Biochemist: The target is an AlpA family phage regulatory protein from Eubacteriales: MEYPKKVMNKKELLDMGFTRSYLDRAISVPGQTFAWRMNPANKSSPVMFDTQKFDQWRLREIAVAERARNQRQVVM

The starting nanobody, numbered sequentially rather than by an antibody scheme: EVQLVESGGGLVQAGGSLRLSCAASGSFSDYIVMGWYRQAPGKQRVVVASITSTDVTLYSNSVKGRFTISRDNAKNTVYLQMNSLKPEDTAVYYCWLVLTIDLTYWGQGTQVTVSS

Predicted structure:
Amino acid sequence: MEYPKKVMNKKELLDMGFTRSYLDRAISVPGQTFAWRMNPANKSSPVMFDTQKFDQWRLREIAVAERARNQRQVVM
Amino acid sequence: EVQLVESGGGLVQAGGSLRLSCAASGSFSDYIVMGWYRQAPGKQRVVVASITSTDVTLYSNSVKGRFTISRDNAKNTVYLQMNSLKPEDTAVYYCWLVLTIDLTYWGQGTQVTVSS
């Protein structure tokens, strides 16, 4: 997936078509390395995303879901 | 645990330059972003510049074109080159390192004073 900037905030990703629930889940993943608050001292500041690392994480998540769905279909 | 050690602050005349350094040490394999914020007396802390572990840089509008953040990958060290300094740049400058979105380490601060 192509991103217009190497770092984007949540609103910019929403404008690309990501849902708020998806982005909020991604931020909450333990050990994620792609999202941080613009001002770490201010929890109201925007969340920023490293778009290369975010897309790598997103593609891994898609691949895991595809394998899980395929395994359940085979068992059935 | 991560420790941050800052250096390079001081007194400089308007139009001058300073270079701040921040060395990160401790037991960690990677981090998300390092950066600098500053706090002038009686004012809120404001982010000045940040750099990701993938070398993507961000600057506040007030310092764009005058300040440059960079890092030395081998030493886990970030630098802030401050050129064309103005009296309004006077503040305590703090280094920070984000290990996770909920875990940030802060330096002790270094005073920068720009005289007119």
């Amino acid at each position: 997936m192509e991103y217009p900037k190497k770092v984007m905030n949540k609103k910019e990703l929403l404008d690309m078509g990501f849902t708020r629930s998806y982005l909020d889940r991604a931020i909450s993943v333990p050990g994620q390395t792609f999202a941080w608050r613009m001002n770490p001292a201010n929890k109201s500041s925007p969340v920023m995303f490293d778009t290369q690392k975010f897309d790598q994480w997103r593609l891994r998540e898609i691949a895991v879901a595809e394998r899980a769905r395929n395994q359940r279909q085979v068992v059935m | 645990e991560v420790q941050l050690v800052e250096s390079g602050g001081g007194l400089v005349q308007a139009g001058g330059s300073l270079r701040l350094s921040c060395a990160a040490s401790g037991s960690f394999s990677d981090y998300i972003v390092m950066g600098w914020y500053r706090q002038a007396p009686g004012k809120q802390r404001v982010v000045v510049a940040s750099i990701t572990s993938t070398d993507v840089t961000l600057y506040s509008n007030s310092v764009k074109g005058r300040f440059t953040i960079s890092r030395d990958n081998a030493k886990n060290t970030v630098y802030l080159q401050m050129n064309s300094l103005k009296p309004e740049d006077t503040a305590v400058y703090y280094c920070w390192l984000v290990l996770t979105i909920d875990l940030t380490y802060w330096g002790q601060g270094t005073q920068v004073t720009v005289s007119s």

Structural biologist: Every structure and outcome we discuss is a computed prediction, not a measurement.

Biochemist: In the binder's CDR2, T52 rests on target W36, while T54 hydrogen-bonds to target D50 and touches K53. What's the likely effect of T52I+T54V?

Structural biologist: A large loss in predicted binding. I52 touches target W36 and D50, but V54 has no lasting contact, and binder S53 loses its hydrogen bond to target K53. Removing both hydroxyls probably unsettles this polar patch.

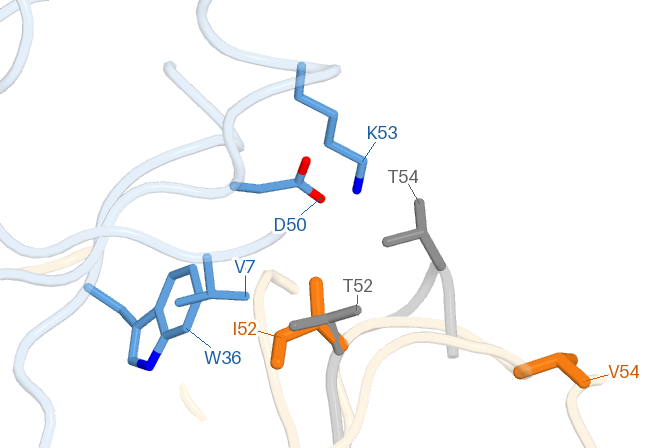
T52I+T54V, with old side chains gray, new ones orange, and target V7, W36, D50 and K53 blue. These views use one predicted model apiece and draw its polar contacts as dashes; only those that persist from model to model count as bonds in the text.

Biochemist: Binder L99, in CDR3, has no consistent target contact. Does L99V bind more tightly than the starting design?

Structural biologist: No, about as tightly in the prediction, so L99 stays. Valine finds no steady partner either, which may be why it matters little.

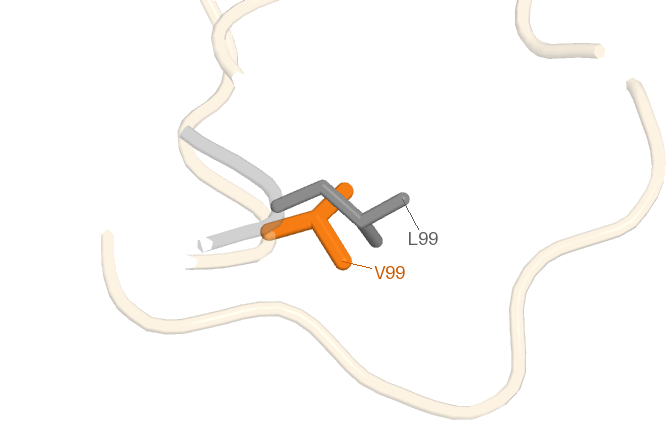
L99V, with no target residue near enough to draw.

Biochemist: Binder V33, in CDR1, sits against target W36. Would V33A bind less well?

Structural biologist: Yes, predicted binding is weaker. Alanine still touches W36, and nearby binder residues even gain contacts, so the contacts don't explain the loss.

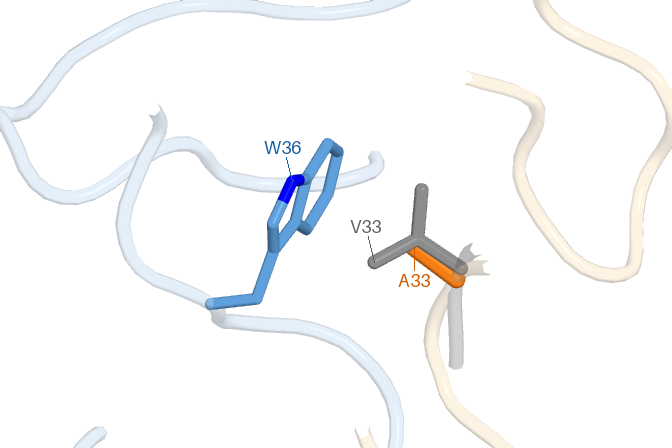
V33A beside target W36.

Biochemist: Binder W96, in CDR3, lies against target P40. Say we engineer in W96M. Gain, loss, or no real change?

Structural biologist: A predicted gain, making this the best design so far. M96 only grazes P40, and some other contacts go, but binder framework Y37 now hydrogen-bonds to the backbone of target M38 and meets N39 and P40. Removing the bulky ring may let that loop settle against the framework.

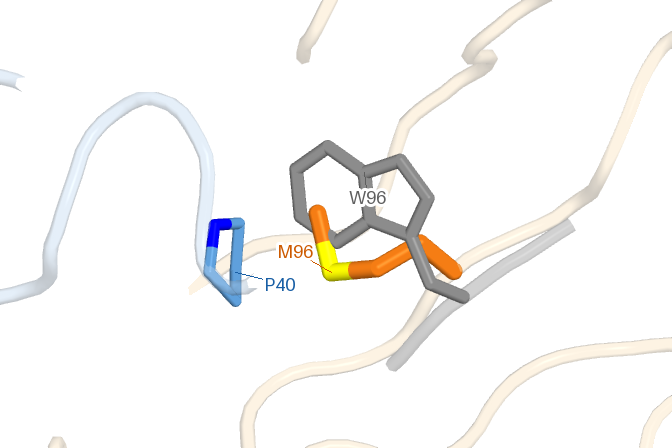
W96M beside target P40.

Biochemist: In CDR1, Y31 brushes target K53, and I32 contacts target T33 and W36. Assume we add Y31F+I32A. Is binding predicted to drop?

Structural biologist: No, it's predicted to rise, and both swaps carry forward. A32 keeps both partners, and the F31 backbone hydrogen-bonds to target K53. Binder D30 gains a hydrogen bond to target T33, and binder T100 reaches target G31. CDR1 may seat more closely, though neither swap can take sole credit.

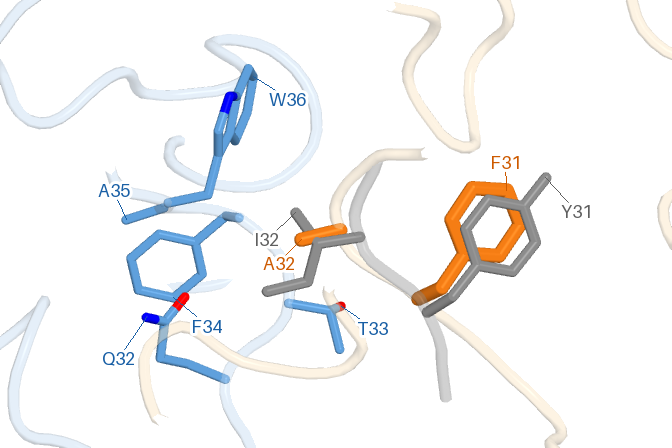
Y31F+I32A with target Q32 through W36.

Biochemist: Binder L58, in CDR2, touches target V7. What's the likely effect of L58F?

Structural biologist: A predicted loss in binding, compared with the best design so far. Phenylalanine holds no stable target contact, perhaps because its rigid ring fits poorly beside that strand.

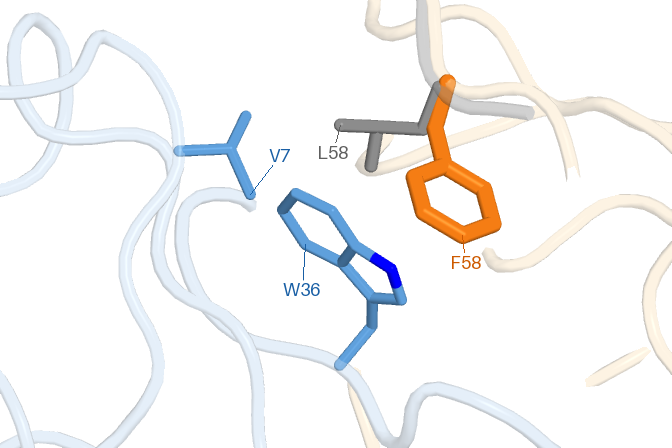
L58F with target V7 and W36.

Biochemist: Binder T54 still hydrogen-bonds to target D50 and leans on K53. Does T54V on its own tighten binding?

Structural biologist: No, it's predicted to loosen it. Valine hardly reaches D50. It has nearly threonine's shape but no hydroxyl, which points to the lost hydrogen bond.

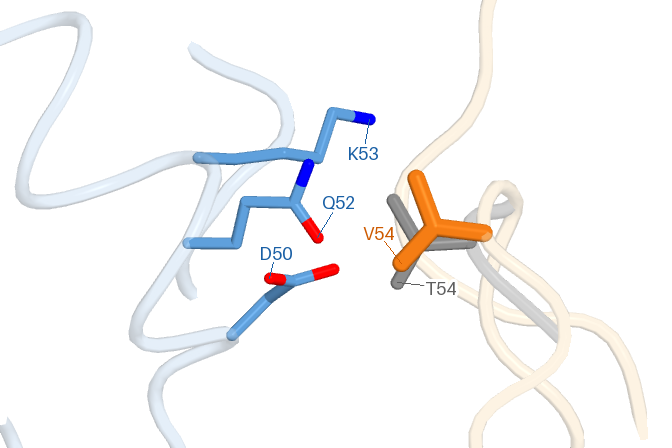
T54V with target D50, Q52 and K53.

Biochemist: Binder V33 still meets target W36. Would V33A, made now, bind less well than the best design so far?

Structural biologist: No, it's expected to bind about as well, and V33 stays. Alanine keeps the W36 contact, though binder T100 loses a hydrogen bond to the backbone of target Q32. The cost of this swap apparently depends on the surrounding sequence.

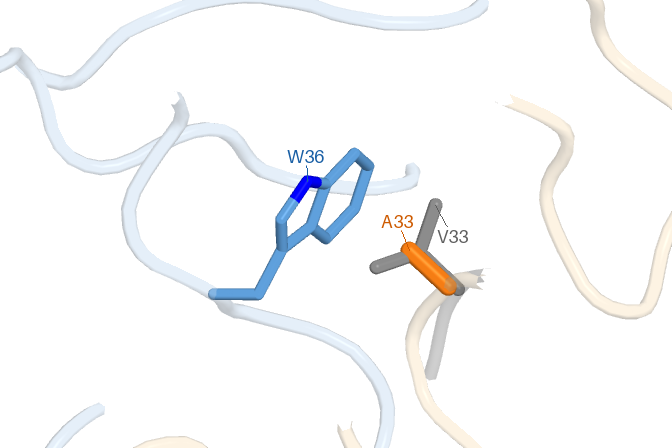
V33A next to target W36.

Biochemist: Binder A32 touches target T33 and W36, while I101 in CDR3 contacts target I27, A35, W36 and V47. With A32T+I101M, is it gain, loss, or no real change?

Structural biologist: A computed gain, and both swaps join the best design so far. T32 adds target F34 to its contacts, while M101 keeps all but A35. Threonine may fill its space better, and flexible methionine may suit the hydrophobic patch, but their contributions aren't separated here.

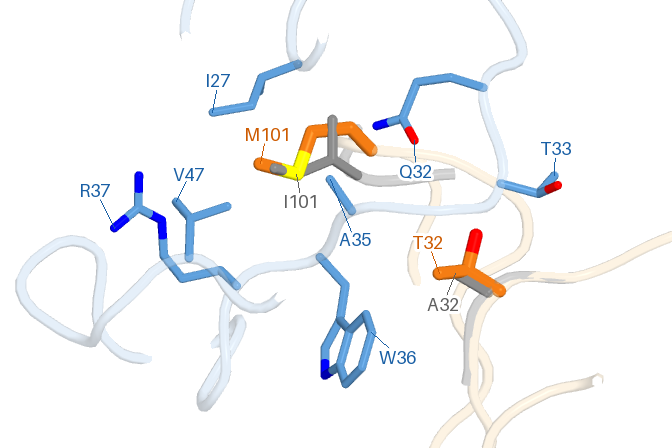
A32T+I101M with target I27, T33, A35, W36 and V47.

Biochemist: Binder T32 now meets target T33, F34 and W36, and V56 in CDR2 lies against target K6 and V7. Is binding predicted to drop with T32G+V56D?

Structural biologist: Yes, predicted to drop sharply. G32 only skims T33 and W36. D56 keeps its neighbours, but binder L58 loses target V7, and binder T100 loses its bond to target Q32. Glycine may loosen CDR1, and a charge beside hydrophobic V7 could be costly.

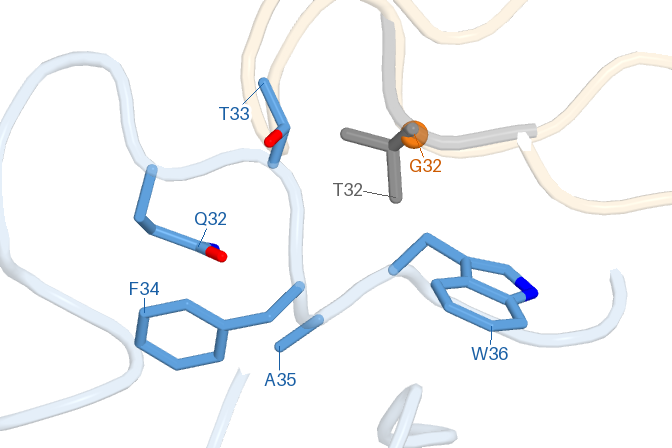
The T32G swap with target Q32 through W36.

Biochemist: Binder V33 rests on target W36, and binder L58 on target V7. What's the likely effect of V33Y+L58M?

Structural biologist: A large loss in modelled binding. Y33 still touches W36, and M58 reaches both V7 and W36, but binder T32 loses target F34. I suspect tyrosine crowds the site, although methionine may share the blame.

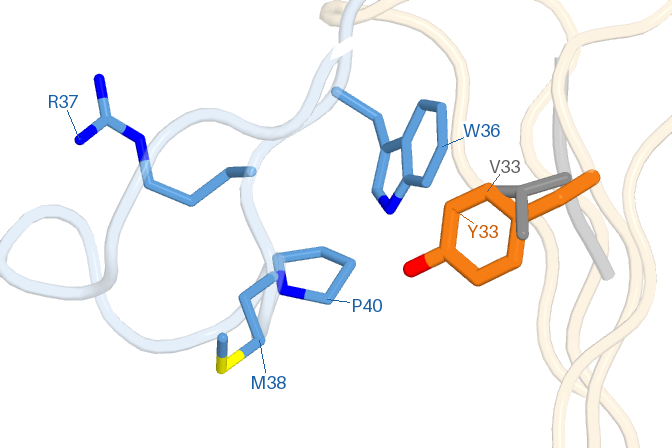
The V33Y swap with target W36, R37, M38 and P40.

Biochemist: Binder L99 now grazes target Q32 and T33, and M101 contacts target I27, W36 and V47. Does L99I+M101I bind more tightly?

Structural biologist: No, modelled binding is about the same, so neither swap is kept. I99 remains peripheral, and I101 holds only W36. Binder T32 gains a hydrogen bond to the target backbone while binder T100 loses one, perhaps an even trade.

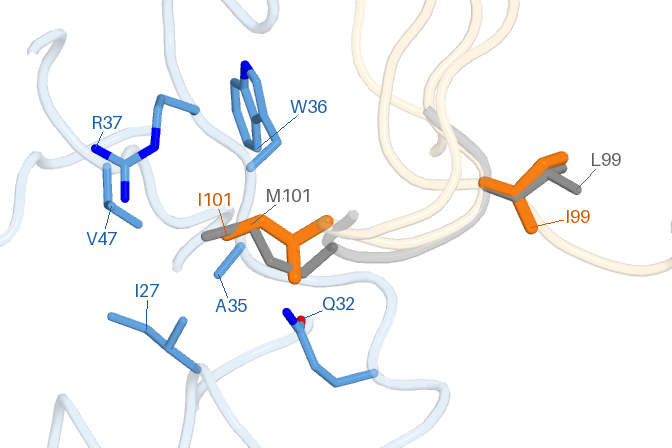
L99I+M101I with target I27, Q32, W36 and V47.

Biochemist: In CDR3, V98 lightly touches target W36 and P40, as L99 does target Q32 and T33. Would V98L+L99Y bind less well?

Structural biologist: Yes, less well in the prediction. L98 settles against W36 and Y99 stays marginal, but binder D30 loses its hydrogen bond to target T33 and its salt bridge with target K53. Those polar losses may outweigh the added packing.

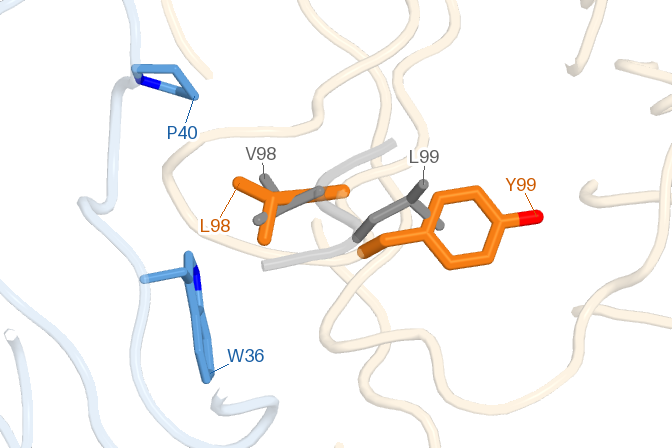
V98L+L99Y with target W36 and P40.

Biochemist: Binder T54 bonds to target D50 and touches K53. T100, in CDR3, touches target G31 and hydrogen-bonds to the Q32 backbone. Say we introduce T54I+T100I. Gain, loss, or no real change?

Structural biologist: A predicted loss. I54 lies against target D50 and Q52, and I100 against G31, but both hydrogen bonds vanish. Nonpolar contact seems a poor substitute, as with T54V.

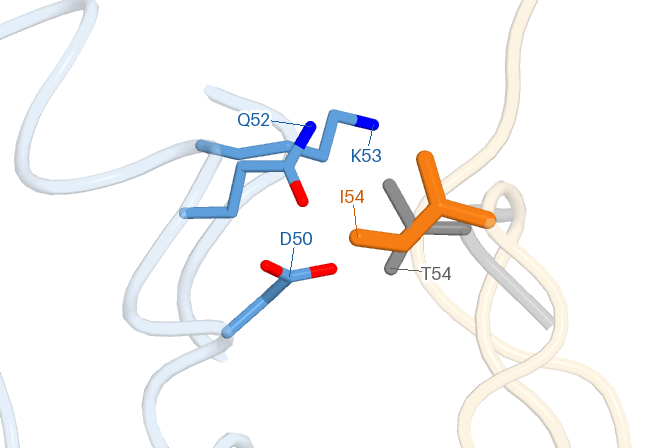
The T54I swap with target D50, Q52 and K53.

Biochemist: Assume V33W replaces the binder valine that sits on target W36. Is binding predicted to drop?

Structural biologist: Yes, predicted to drop steeply. No reliable bound arrangement emerges, so I can't describe new contacts. Tryptophan is probably too large here, consistent with the variant containing Y33.

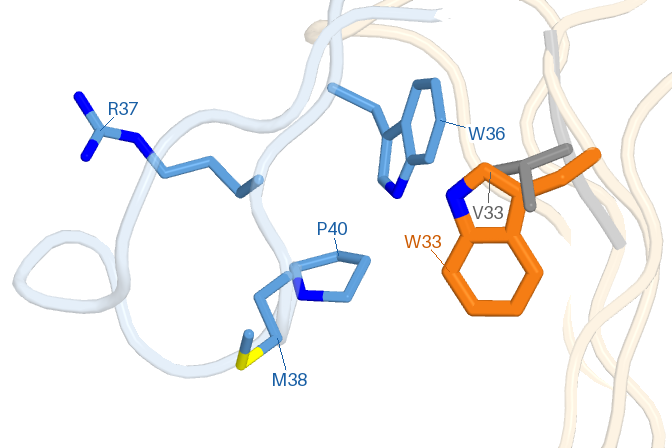
V33W with target W36, R37, M38 and P40.

Biochemist: Binder T32 contacts target T33, F34 and W36, and binder V56 contacts target K6 and V7. What's the likely effect of T32S+V56L?

Structural biologist: An expected loss in binding. S32 hydrogen-bonds to the T33 backbone and retains W36 but gives up F34, while L56 keeps both partners. Threonine's methyl group may matter, or leucine may fit less comfortably.

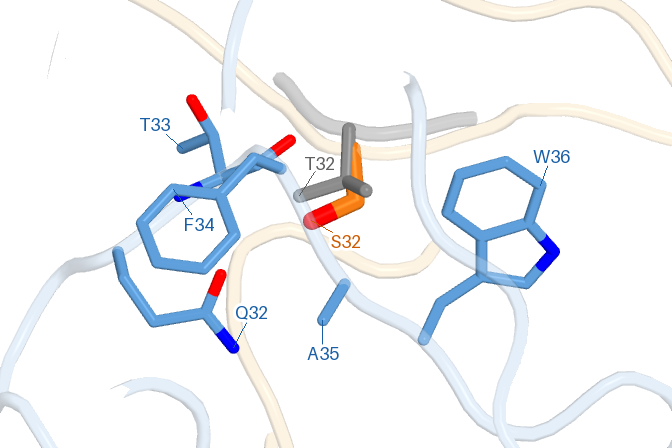
The T32S swap with target Q32 through W36.

Biochemist: Binder F31 bonds through its backbone to target K53, and T32 sits on target T33, F34 and W36. Does F31H+T32I bind more tightly?

Structural biologist: No, it's expected to bind less tightly. H31 scarcely meets K53, I32 trades target F34 for A35, and binder D30 and T100 lose target T33 and G31, respectively. Either swap could be shifting CDR1.

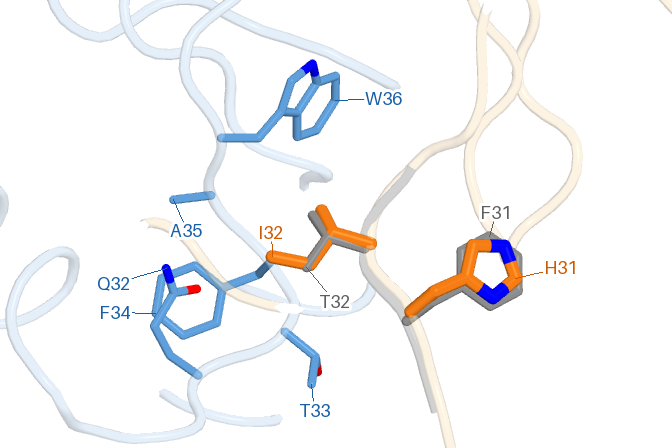
F31H+T32I with target Q32 through W36.

Biochemist: Binder F31 has that backbone bond to target K53, and L99 brushes target Q32 and T33. Would F31A+L99V bind less well?

Structural biologist: Yes, predicted binding is far weaker. A31 loses the bond, V99 stays marginal, and binder D30 lets go of target T33 and K53. Since L99V alone is neutral in the starting design, I suspect F31A. The ring may hold CDR1 in shape.

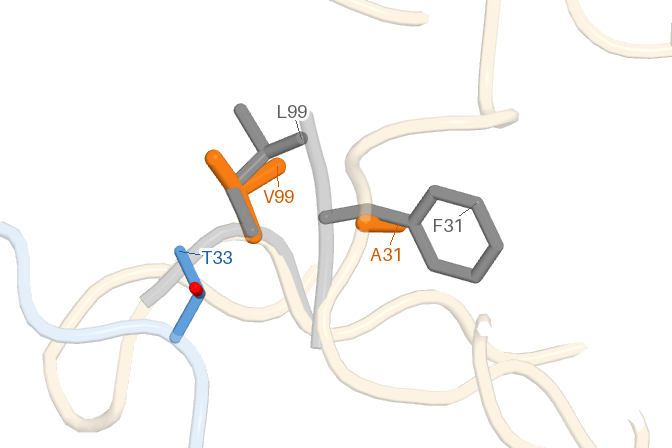
F31A+L99V with target T33.

Biochemist: Which design comes out best overall?

Structural biologist: The one carrying Y31F+I32T+W96M+I101M, predicted to bind far better than the start, with a confidently modelled interface: EVQLVESGGGLVQAGGSLRLSCAASGSFSDFTVMGWYRQAPGKQRVVVASITSTDVTLYSNSVKGRFTISRDNAKNTVYLQMNSLKPEDTAVYYCMLVLTMDLTYWGQGTQVTVSS

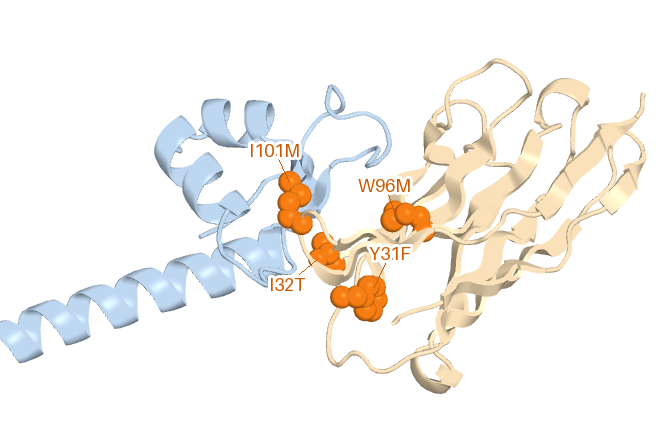
The final complex, with the target pale blue, the binder pale orange, and side chains that differ from the start as orange spheres.

Biochemist: So what does this target want from a binder?

Structural biologist: The predictions favor modest side chains gathered around target W36: threonine at binder positions 32 and 52, valine at 33, and methionine or perhaps isoleucine at 101. Aliphatic V56 and L58 cover target V7. Methionine at binder 96 does better than tryptophan, apparently letting framework Y37 meet the target loop from M38 to P40.

They also favor keeping the polar links: binder T54 to target D50, binder S53 to target K53, binder D30 to target T33 and K53, and binder T100 to the target Q32 backbone. Phenylalanine at binder 31 seems to support that network, while position 99 tolerates leucine, isoleucine or valine.

They disfavor aromatic bulk at binder 33 or 58 and losing the hydroxyl at 54. Less certainly, because the evidence comes from paired swaps, they argue against alanine or histidine at 31, glycine at 32, and a negative charge at 56.